# Side-chain swaps in an antibody Fv against a Streptomyces UPF0434 protein

The starting design is an antibody Fv set against the UPF0434 protein GCM10010515_62090 from Streptomyces, possibly a single domain of it. Every structure and binding effect here is computed rather than measured.

Target: MNPDDPLLRILACPLDKGPLHLLAEEPGGGDALYNPRLRRRYPIVDGIPQLLPSSGEQVTEEEHEELLSRLSADGDPGAPRRGPRTPGATGA

Starting design: VH: QVQLQQPGAELVKPGASVKVSCKASGYTFTSLPIYWVKQRPGQGLEWIGRILPFDGYGNYNQKFKGKATLTVDKSSSTAYMQLSSLTSEDSAVYYCAIRIKRSGEYRGYWGQGTSVTVSS VL: DIVMTQSQKFMSTSVGDRVSVTCKASQNVGNEVAWYQQKPGQSPKALIYSASKRYSGVPDRFTGSGSGTDFTLTISNVQSEDLAEYFCQQGYDLTQTFGAGTKLELK

Folding the sequences together gives this model.
């Protein structure tokens, strides 16, 4: 999904109706949308966000902290070339 | 050196408000959630909530909704917890805490605690 | 809220002993349990996260185990500096909760 896609501005989490953040190049392939308030990740399958409540999965607090670090770095002007930020991260 | 600096004590009157600061240094303030914990004298730990500095959103224990308000000031790398409508039940030590993962291992950091005393 | 139960408020031990502090969750929390140590007049210190992973600088004599609802912090070869209060905490729910604590004392 294009990070500048205007759809991202109008997509909302099905649970709290708040903004979602694009996660590019997730481990296991493809993009996802992330709700940092509820720690929920929604897959994007064939370019289509899967935004049913049942399509989301809760991430662990440890993975949440790794995702926050990635989202913070993505907004930093002059940030280094992005790559997967999975070294040293652990899932529950 | 990562540090969380809190004032040591606050003496406040019933019904007033107090704003407890937690000044962070030695890491990227916006990249990590900040946790707040209450401990009354001789009692266990209570989780108050956490705040996400990058968007200012707080998750709260239901017991503390309406009592505690978590905020951040990114320009000063300072987190705040405001306690409102103070009663003797609010007299406690309040901690801020984070953890930082480096080289695959976490290290935890806690403020020294702020002792809030509600007294007439 | 998820209730974290530490059934022993006090435990007596001796230097060199092996002691186990237990914690039971009111529902399945996966492995999202942490353990903290607190000595009188001090801030809590993080020991264990994700049920069994040690924080940096935590001695090998501290081990965490369990998953689901039943969790244990084991201290092998107890030292005098290990005499403290120990708290479990679940991080599975958005509202995290602590156990009531277990005080470890010398016999």
């Amino acid at each position: 999904m294009n990070p500048d896609d205007p759809l991202l501005r109008i997509l909302a989490c099905p649970l709290d109706k708040g903004p979602l953040h694009l996660l590019a190049e997730e481990p296991g392939g493809g993009d996802a949308l992330y709700n940092p308030r509820l720690r929920r990740r929604y897959p994007i399958v064939d370019g289509i966000p899967q935004l049913l409540p049942s399509s989301g999965e809760q991430v662990t607090e440890e993975e949440h902290e790794e995702l926050l670090s990635r989202l913070s770095a993505d907004g930093d002007p002059g940030a280094p070339r992005r790559g997967p930020r999975t070294p040293g991260a652990t899932g529950a | 050196q990562v540090q969380l600096q809190q004032p040591g004590a606050e003496l406040v009157k019933p019904g007033a408000s107090v704003k407890v600061s937690c000044k962070a240094s030695g890491y990227t303030f916006t990249s990590l959630p900040i946790y707040w914990v209450k401990q009354r004298p001789g009692q266990g730990l209570e989780w108050i909530g956490r705040i996400l500095p990058f968007d200012g959103y707080g998750n709260y224990n239901q017991k503390f909704k309406g009592k505690a308000t978590l905020t951040v000031d990114k320009s000063s790398s300072t987190a705040y917890m405001q306690l409102s409508s103070l009663t003797s039940e609010d007299s406690a030590v309040y901690y801020c805490a984070i953890r930082i993962k480096r080289s695959g291992e976490y290290r935890g950091y806690w403020g020294q605690g702020t002792s809030v005393t509600v007294s007439s | 809220d998820i209730v974290m139960t530490q059934s022993q408020k006090f435990m007596s031990t001796s230097v060199g002993d092996r002691v186990s502090v237990t914690c039971k969750a009111s529902q399945n929390v996966g492995n999202e349990v942490a353990w903290y140590q607190q000595k009188p007049g001090q801030s809590p210190k993080a020991l264990i996260y994700s049920a069994s992973k040690r924080y940096s600088g935590v001695p090998d004599r501290f081990t965490g185990s369990g998953s689901g609802t039943d969790f244990t912090l084991t201290i092998s070869n107890v030292q005098s500096e290990d005499l403290a209060e120990y708290f479990c905490q679940q991080g599975y729910d958005l509202t995290q909760t602590f156990g009531a604590g277990t005080k470890l004392e010398l016999k």

Numbering is sequential along each chain. Heavy-chain R50, R99 and K101 form salt bridges with E61, E65 and E62, respectively, on an acidic target helix. The heavy-chain CDR-H2 loop and light-chain CDR-L3 loop cover the target's P36 to R39. Each design is built from, and compared with, the best so far, called the incumbent.

## Heavy-chain T30->Y and light-chain Q96->A

Heavy-chain T30 grazes target S72, and light-chain Q96 grazes target E61. Would this design bind less well than the incumbent?

Prediction: Yes, far less well. No reliable pose emerges, and neither swap can be blamed separately.

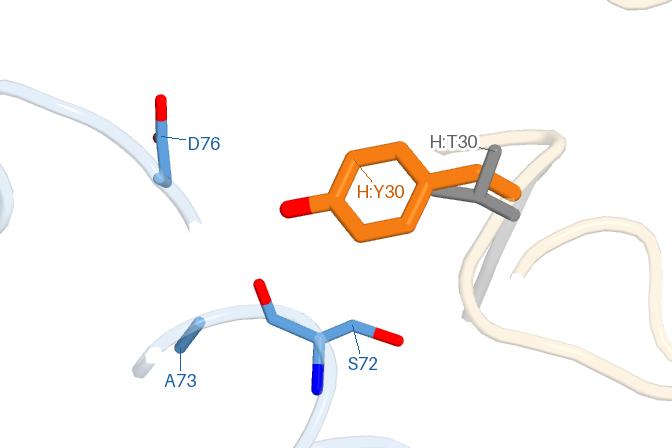
Heavy-chain T30->Y near target S72, A73 and D76, overlaid on the earlier pose, with the old side chain gray, the new one orange and target residues blue. Here and below, any dashes link polar atoms that lie close in one sampled model; the discussion ignores those that don't recur across predictions.

## Heavy-chain F54->H and light-chain L94->V

Heavy-chain F54 rests against target P36 and L68, and light-chain L94 against target L38 and R39. What do these swaps do to affinity?

Prediction: They lower it. V94 keeps the leucine's partners, while H54 moves to target P77 and heavy-chain L52 leaves target H64. The more polar ring may suit this nonpolar patch poorly, but the valine could also contribute.

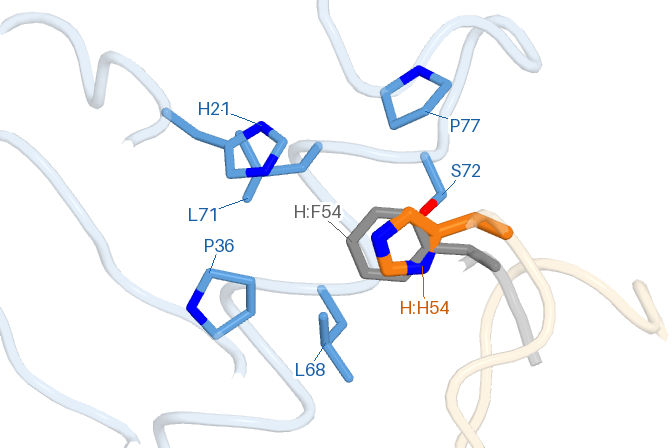
Heavy-chain F54->H with target P36, L68 and P77.

## Heavy-chain F54->L

Here only the CDR-H2 phenylalanine lying on target P36 and L68 changes. Would leucine compromise the binder's hold?

Prediction: Yes, it likely would. L54 only brushes target H21, L68, L71 and S72, and heavy-chain R50 loses its packing with target R39. Being hydrophobic seems insufficient without the broad ring.

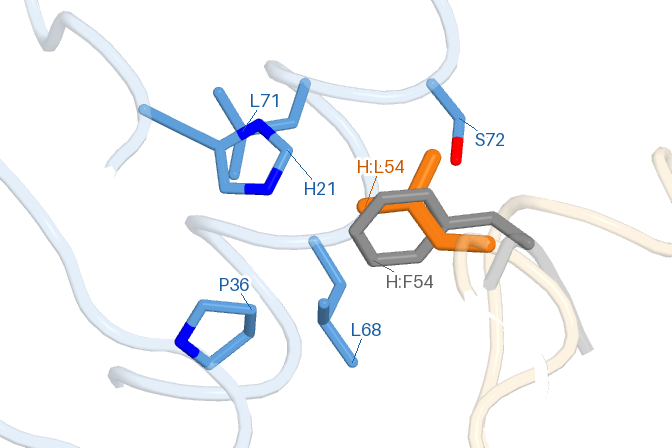
Heavy-chain F54->L with target H21, P36, L68, L71 and S72.

## Heavy-chain L52->Q

L52, in CDR-H2, lies against target P36 and H64. Is glutamine expected to increase affinity?

Prediction: Yes, an increase is expected, and this design becomes the incumbent. Q52 hydrogen-bonds to target H64 and the P36 backbone, so its amide probably satisfies polar groups that leucine could only cover. Heavy-chain S31 gains a hold on target S69, and heavy-chain F54 trades target P36 for L71.

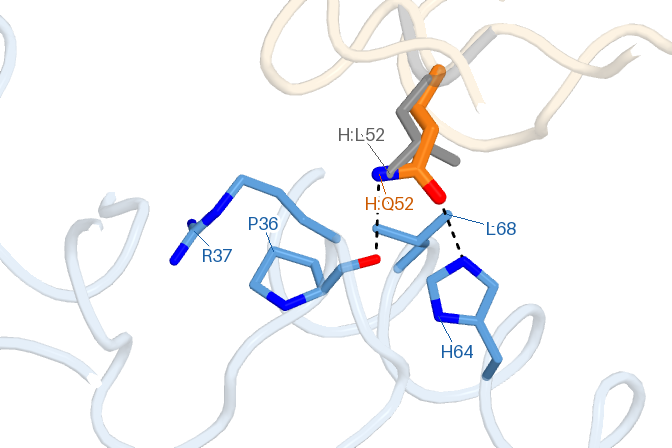
Heavy-chain L52->Q with target P36, R37, H64 and L68, the earlier binder overlaid on the variant's pose.

## Heavy-chain Y106->R

Y106, in CDR-H3, leans on target E62 and hydrogen-bonds to E65. Does the arginine design hold on more tightly?

Prediction: Seemingly not; its grip stays similar, and the incumbent stands. R106 forms salt bridges with target E62, E65 and E66, but the pose shifts and heavy-chain K101 loses its bridge to E62. Gains and losses may cancel.

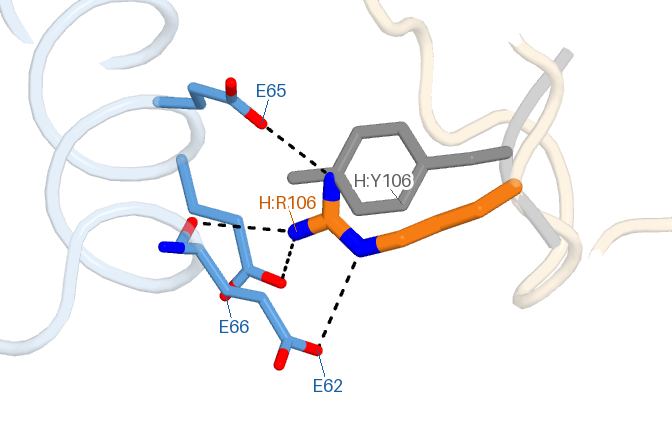
Heavy-chain Y106->R with target E62, E65 and E66.

## Heavy-chain N59->D

N59, in CDR-H2, hydrogen-bonds to the backbone of target R37. Could aspartate boost binding?

Prediction: No, it likely reduces binding sharply, leaving no dependable pose. Aspartate lacks asparagine's hydrogen-bond donor, which a backbone carbonyl would need, and it adds negative charge near an acidic target.

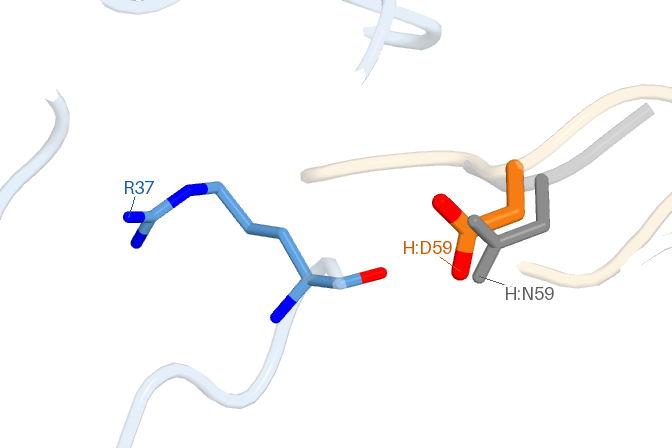
Heavy-chain N59->D beside target R37, overlaid on the earlier pose.

## Heavy-chain Q52->K

Q52 hydrogen-bonds to target H64 and the P36 backbone. Would a lysine design bind less well?

Prediction: Yes, much less well, with no trustworthy pose. Since neutral leucine and glutamine both permit docking, lysine's charge or length probably fits poorly here.

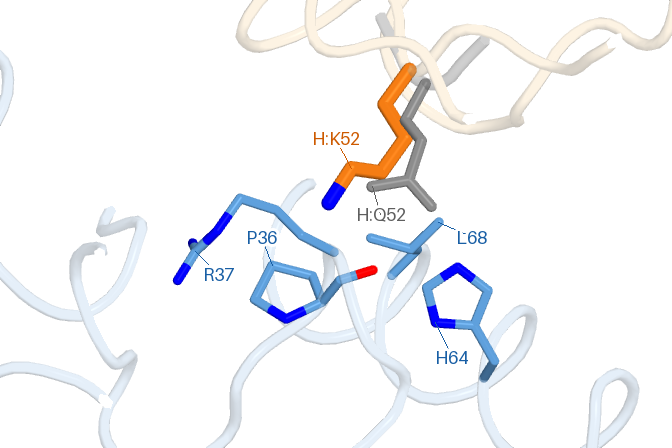
Heavy-chain Q52->K with target P36, R37, H64 and L68, overlaid on the earlier pose.

## Light-chain Q96->L

Q96, in CDR-L3, makes only glancing contact with target E61. What does leucine do to affinity?

Prediction: It lowers it greatly. L96 finds no lasting partner, the pose shifts, and heavy-chain S31, N59 and K101 lose their bonds to target S69, R37 and E66. A polar group beside target E61 may matter more than the light contact suggests, which also fits the earlier design containing alanine here.

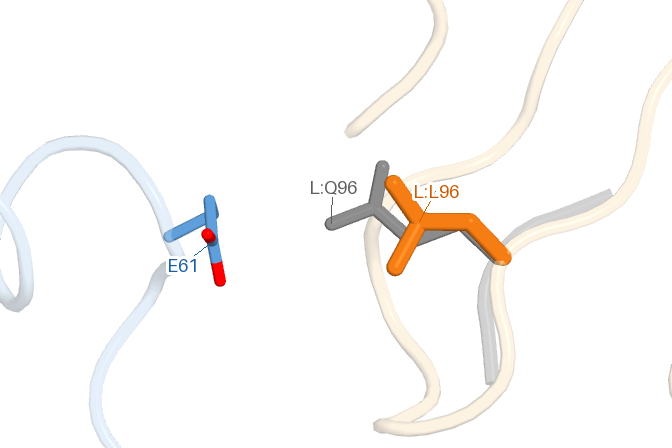
Light-chain Q96->L near target E61.

## Light-chain L94->F

L94, in CDR-L3, nestles against target L38 and R39. Would phenylalanine compromise the hold?

Prediction: Yes, probably severely; the complex has no convincing pose. Leucine and valine both reach these partners, so the ring may simply be too bulky.

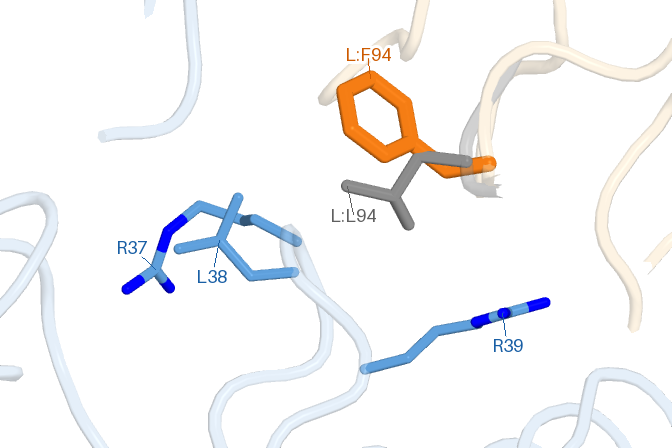
Light-chain L94->F with target R37, L38 and R39, overlaid on the earlier pose.

## Heavy-chain R50->H and F54->L

R50 bridges to target E61, despite the like charge of target R39 nearby. F54 now lies against target H21, L68, L71 and S72. Is this pair expected to increase affinity?

Prediction: No; a large decrease is expected, and the pose is unreliable. Leucine at 54 was unfavorable before, and the short, mostly neutral histidine probably cannot keep the salt bridge. Their shares cannot be separated.

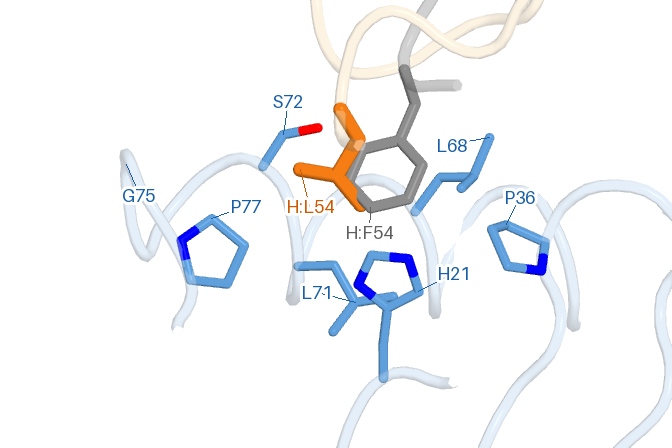
Heavy-chain F54->L with target H21, L68, L71 and S72.

## Heavy-chain R99->K and light-chain E32->R

Heavy-chain R99 forms a salt bridge with target E65. Light-chain E32 touches target T60 and hydrogen-bonds to the E61 backbone. Does this design hold on more tightly?

Prediction: Seemingly not; its grip loosens drastically, and no firm pose appears. Lysine has fewer hydrogen-bond donors than arginine, while R32 cannot accept a bond from a backbone amide. Either could be responsible.

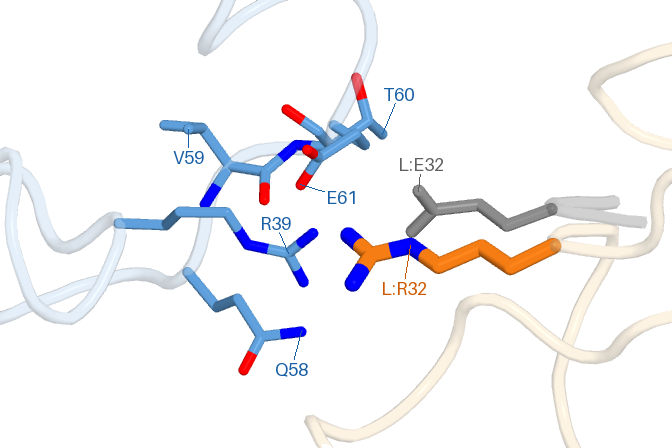
Light-chain E32->R with target R39, T60 and E61, overlaid on the earlier pose.

## Heavy-chain G58->E

G58, in CDR-H2, just brushes A89 in the target's tail. Could glutamate boost binding?

Prediction: No, it likely weakens binding a great deal. E58 merely grazes target T86, while heavy-chain N59 and S31 lose their hydrogen bonds to target R37 and S69. The loop may need glycine's flexibility, or tolerate extra negative charge poorly.

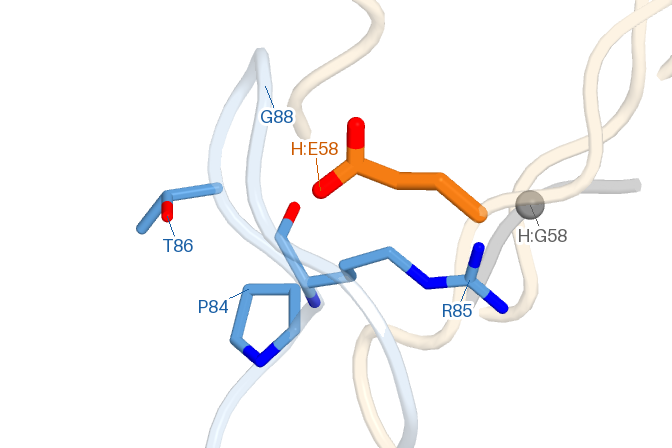
Heavy-chain G58->E with target P84, R85, T86 and G88.

## Heavy-chain Y57->L and Y106->K

Y57 lies against target R37, A89 and T90 and hydrogen-bonds to the G91 backbone. Y106 contacts target E62 and E65. Would this design bind less well?

Prediction: Yes, far less well. The binder docks differently, with L57 against target P19 and K106 lacking a stable partner. Arginine shows that position 106 tolerates positive charge, but neither of these swaps is tested alone.

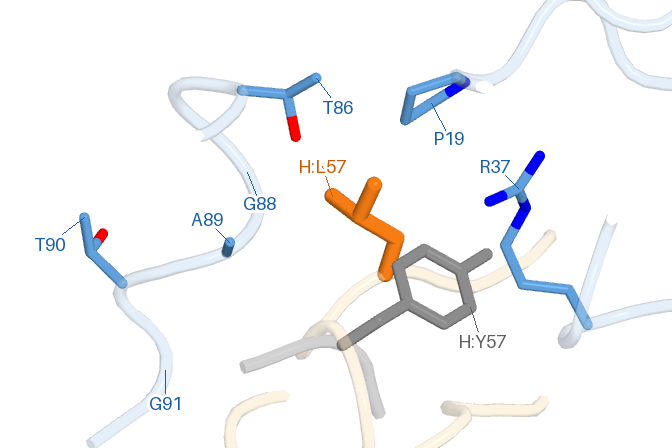
Heavy-chain Y57->L with target P19, R37, A89, T90 and G91.

## Heavy-chain Y106->R and light-chain G91->R

Heavy-chain Y106 contacts target E62 and E65. Light-chain G91, in CDR-L3, hydrogen-bonds through its backbone to target R39. What do these arginines do to affinity?

Prediction: They raise it, and both join Q52 in the new incumbent. R106 bridges to target E65 and E66. R91 keeps the backbone bond, lies along target E61 and bridges to E62, which heavy-chain K101 releases. Light-chain E32 loses its bond to the target's E61 backbone.

Because Y106->R alone changes little, R91 probably makes the difference by extending charge pairing along the helix, though it may need R106 to do so.

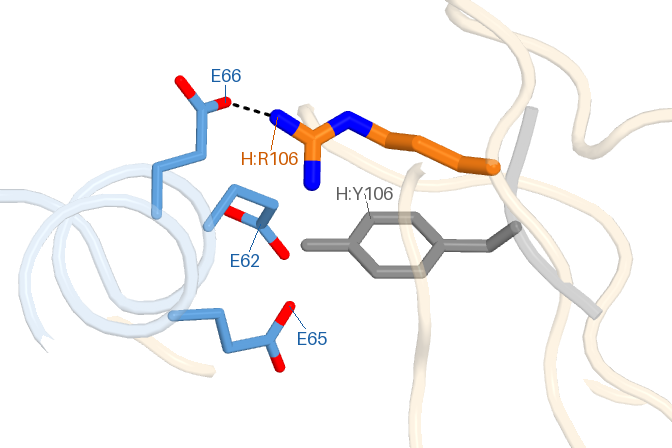
Heavy-chain Y106->R with target E62, E65 and E66.

## Heavy-chain I100->M

I100, in CDR-H3, has no consistent contact with the target. Would methionine compromise the hold?

Prediction: Unlikely; the hold probably stays the same, so the incumbent remains. M100 also stays clear of the target. Heavy-chain T30 and Q52 gain contacts with target S72 and P36, to no evident benefit.

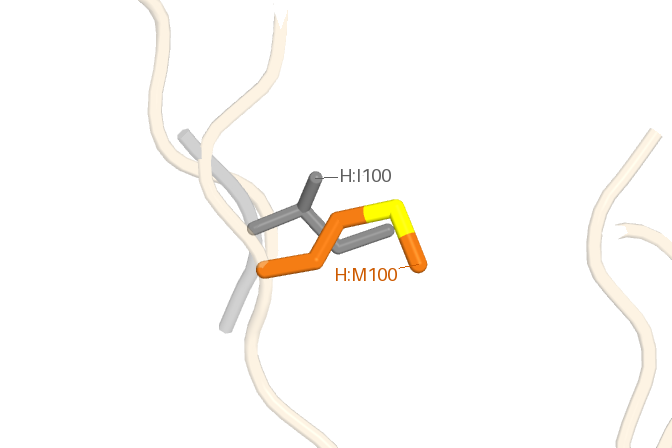
Heavy-chain I100->M, with no target residue close enough to draw.

## Light-chain D93->S

D93, in CDR-L3, only skims target R39. Is serine expected to increase affinity?

Prediction: No; no real change is expected, and the aspartate stays. S93 skims the same arginine, suggesting that the negative charge contributes little.

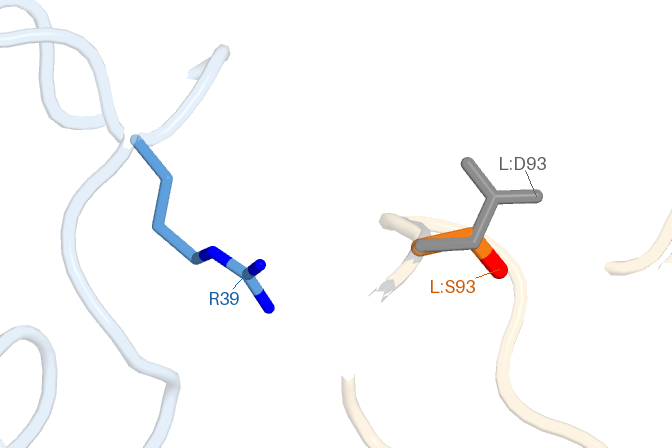
Light-chain D93->S near target R39.

## Heavy-chain S31->T

S31, in CDR-H1, touches target S69, and their backbones share a hydrogen bond. Does the threonine design hold on more tightly?

Prediction: Seemingly not; its grip stays similar, and serine is kept. T31 rests against target S69 and S72 without the backbone bond, apparently an even trade.

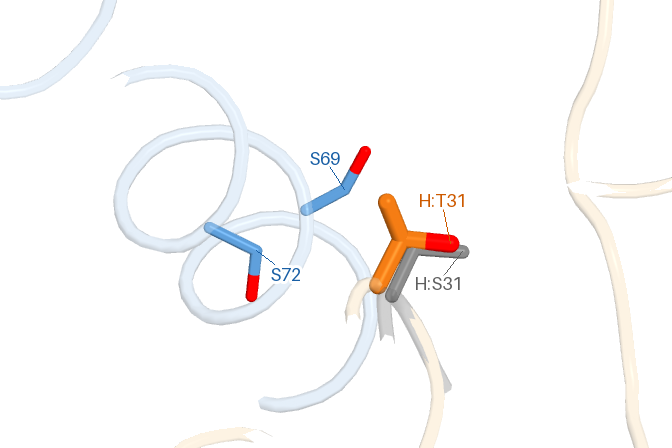
Heavy-chain S31->T with target S69 and S72.

## The resulting design

The best design carries heavy-chain L52->Q and Y106->R with light-chain G91->R. It is predicted to bind far better than the start, although its modelled interface is only moderately confident.

Final design: VH: QVQLQQPGAELVKPGASVKVSCKASGYTFTSLPIYWVKQRPGQGLEWIGRIQPFDGYGNYNQKFKGKATLTVDKSSSTAYMQLSSLTSEDSAVYYCAIRIKRSGERRGYWGQGTSVTVSS VL: DIVMTQSQKFMSTSVGDRVSVTCKASQNVGNEVAWYQQKPGQSPKALIYSASKRYSGVPDRFTGSGSGTDFTLTISNVQSEDLAEYFCQQRYDLTQTFGAGTKLELK

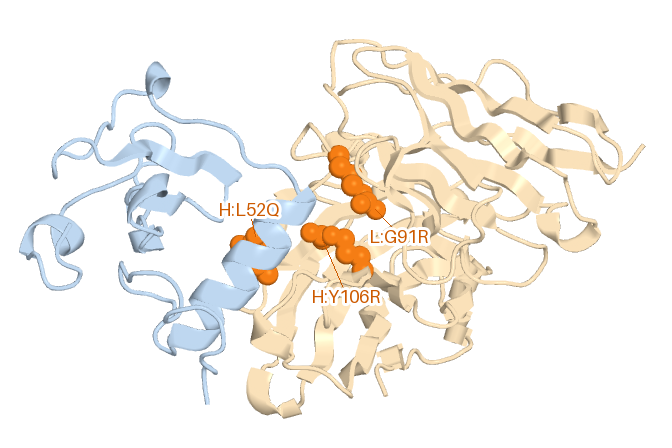
The final complex, with the target pale blue, the binder pale orange and side chains that differ from the start as orange spheres.

## What this target wants from a binder

The predictions favor long, positive side chains facing the target's E61, E62, E65 and E66: heavy-chain R50, R99, K101 and R106, with light-chain R91. Heavy-chain Y35 and light-chain Q96 add hydrogen bonds to this acidic face.

Beside it, they favor neutral amides: heavy-chain Q52 for target H64, and heavy-chain N59 for the target's R37 backbone. Shape appears to matter at the nonpolar contacts, with a phenylalanine ring at heavy-chain 54 over target L68 and L71, and a leucine at light-chain 94 against target L38 and R39. Heavy-chain Y57 covers target R37, while the backbones of light-chain 91 and 92 secure target R39.

The predictions argue against lysine at heavy-chain 52, acids at heavy-chain 58 and 59, leucine at heavy-chain 54 or light-chain 96, and phenylalanine at light-chain 94. Modest swaps at heavy-chain 31 and 100 and light-chain 93 appear tolerated, with no expected gain.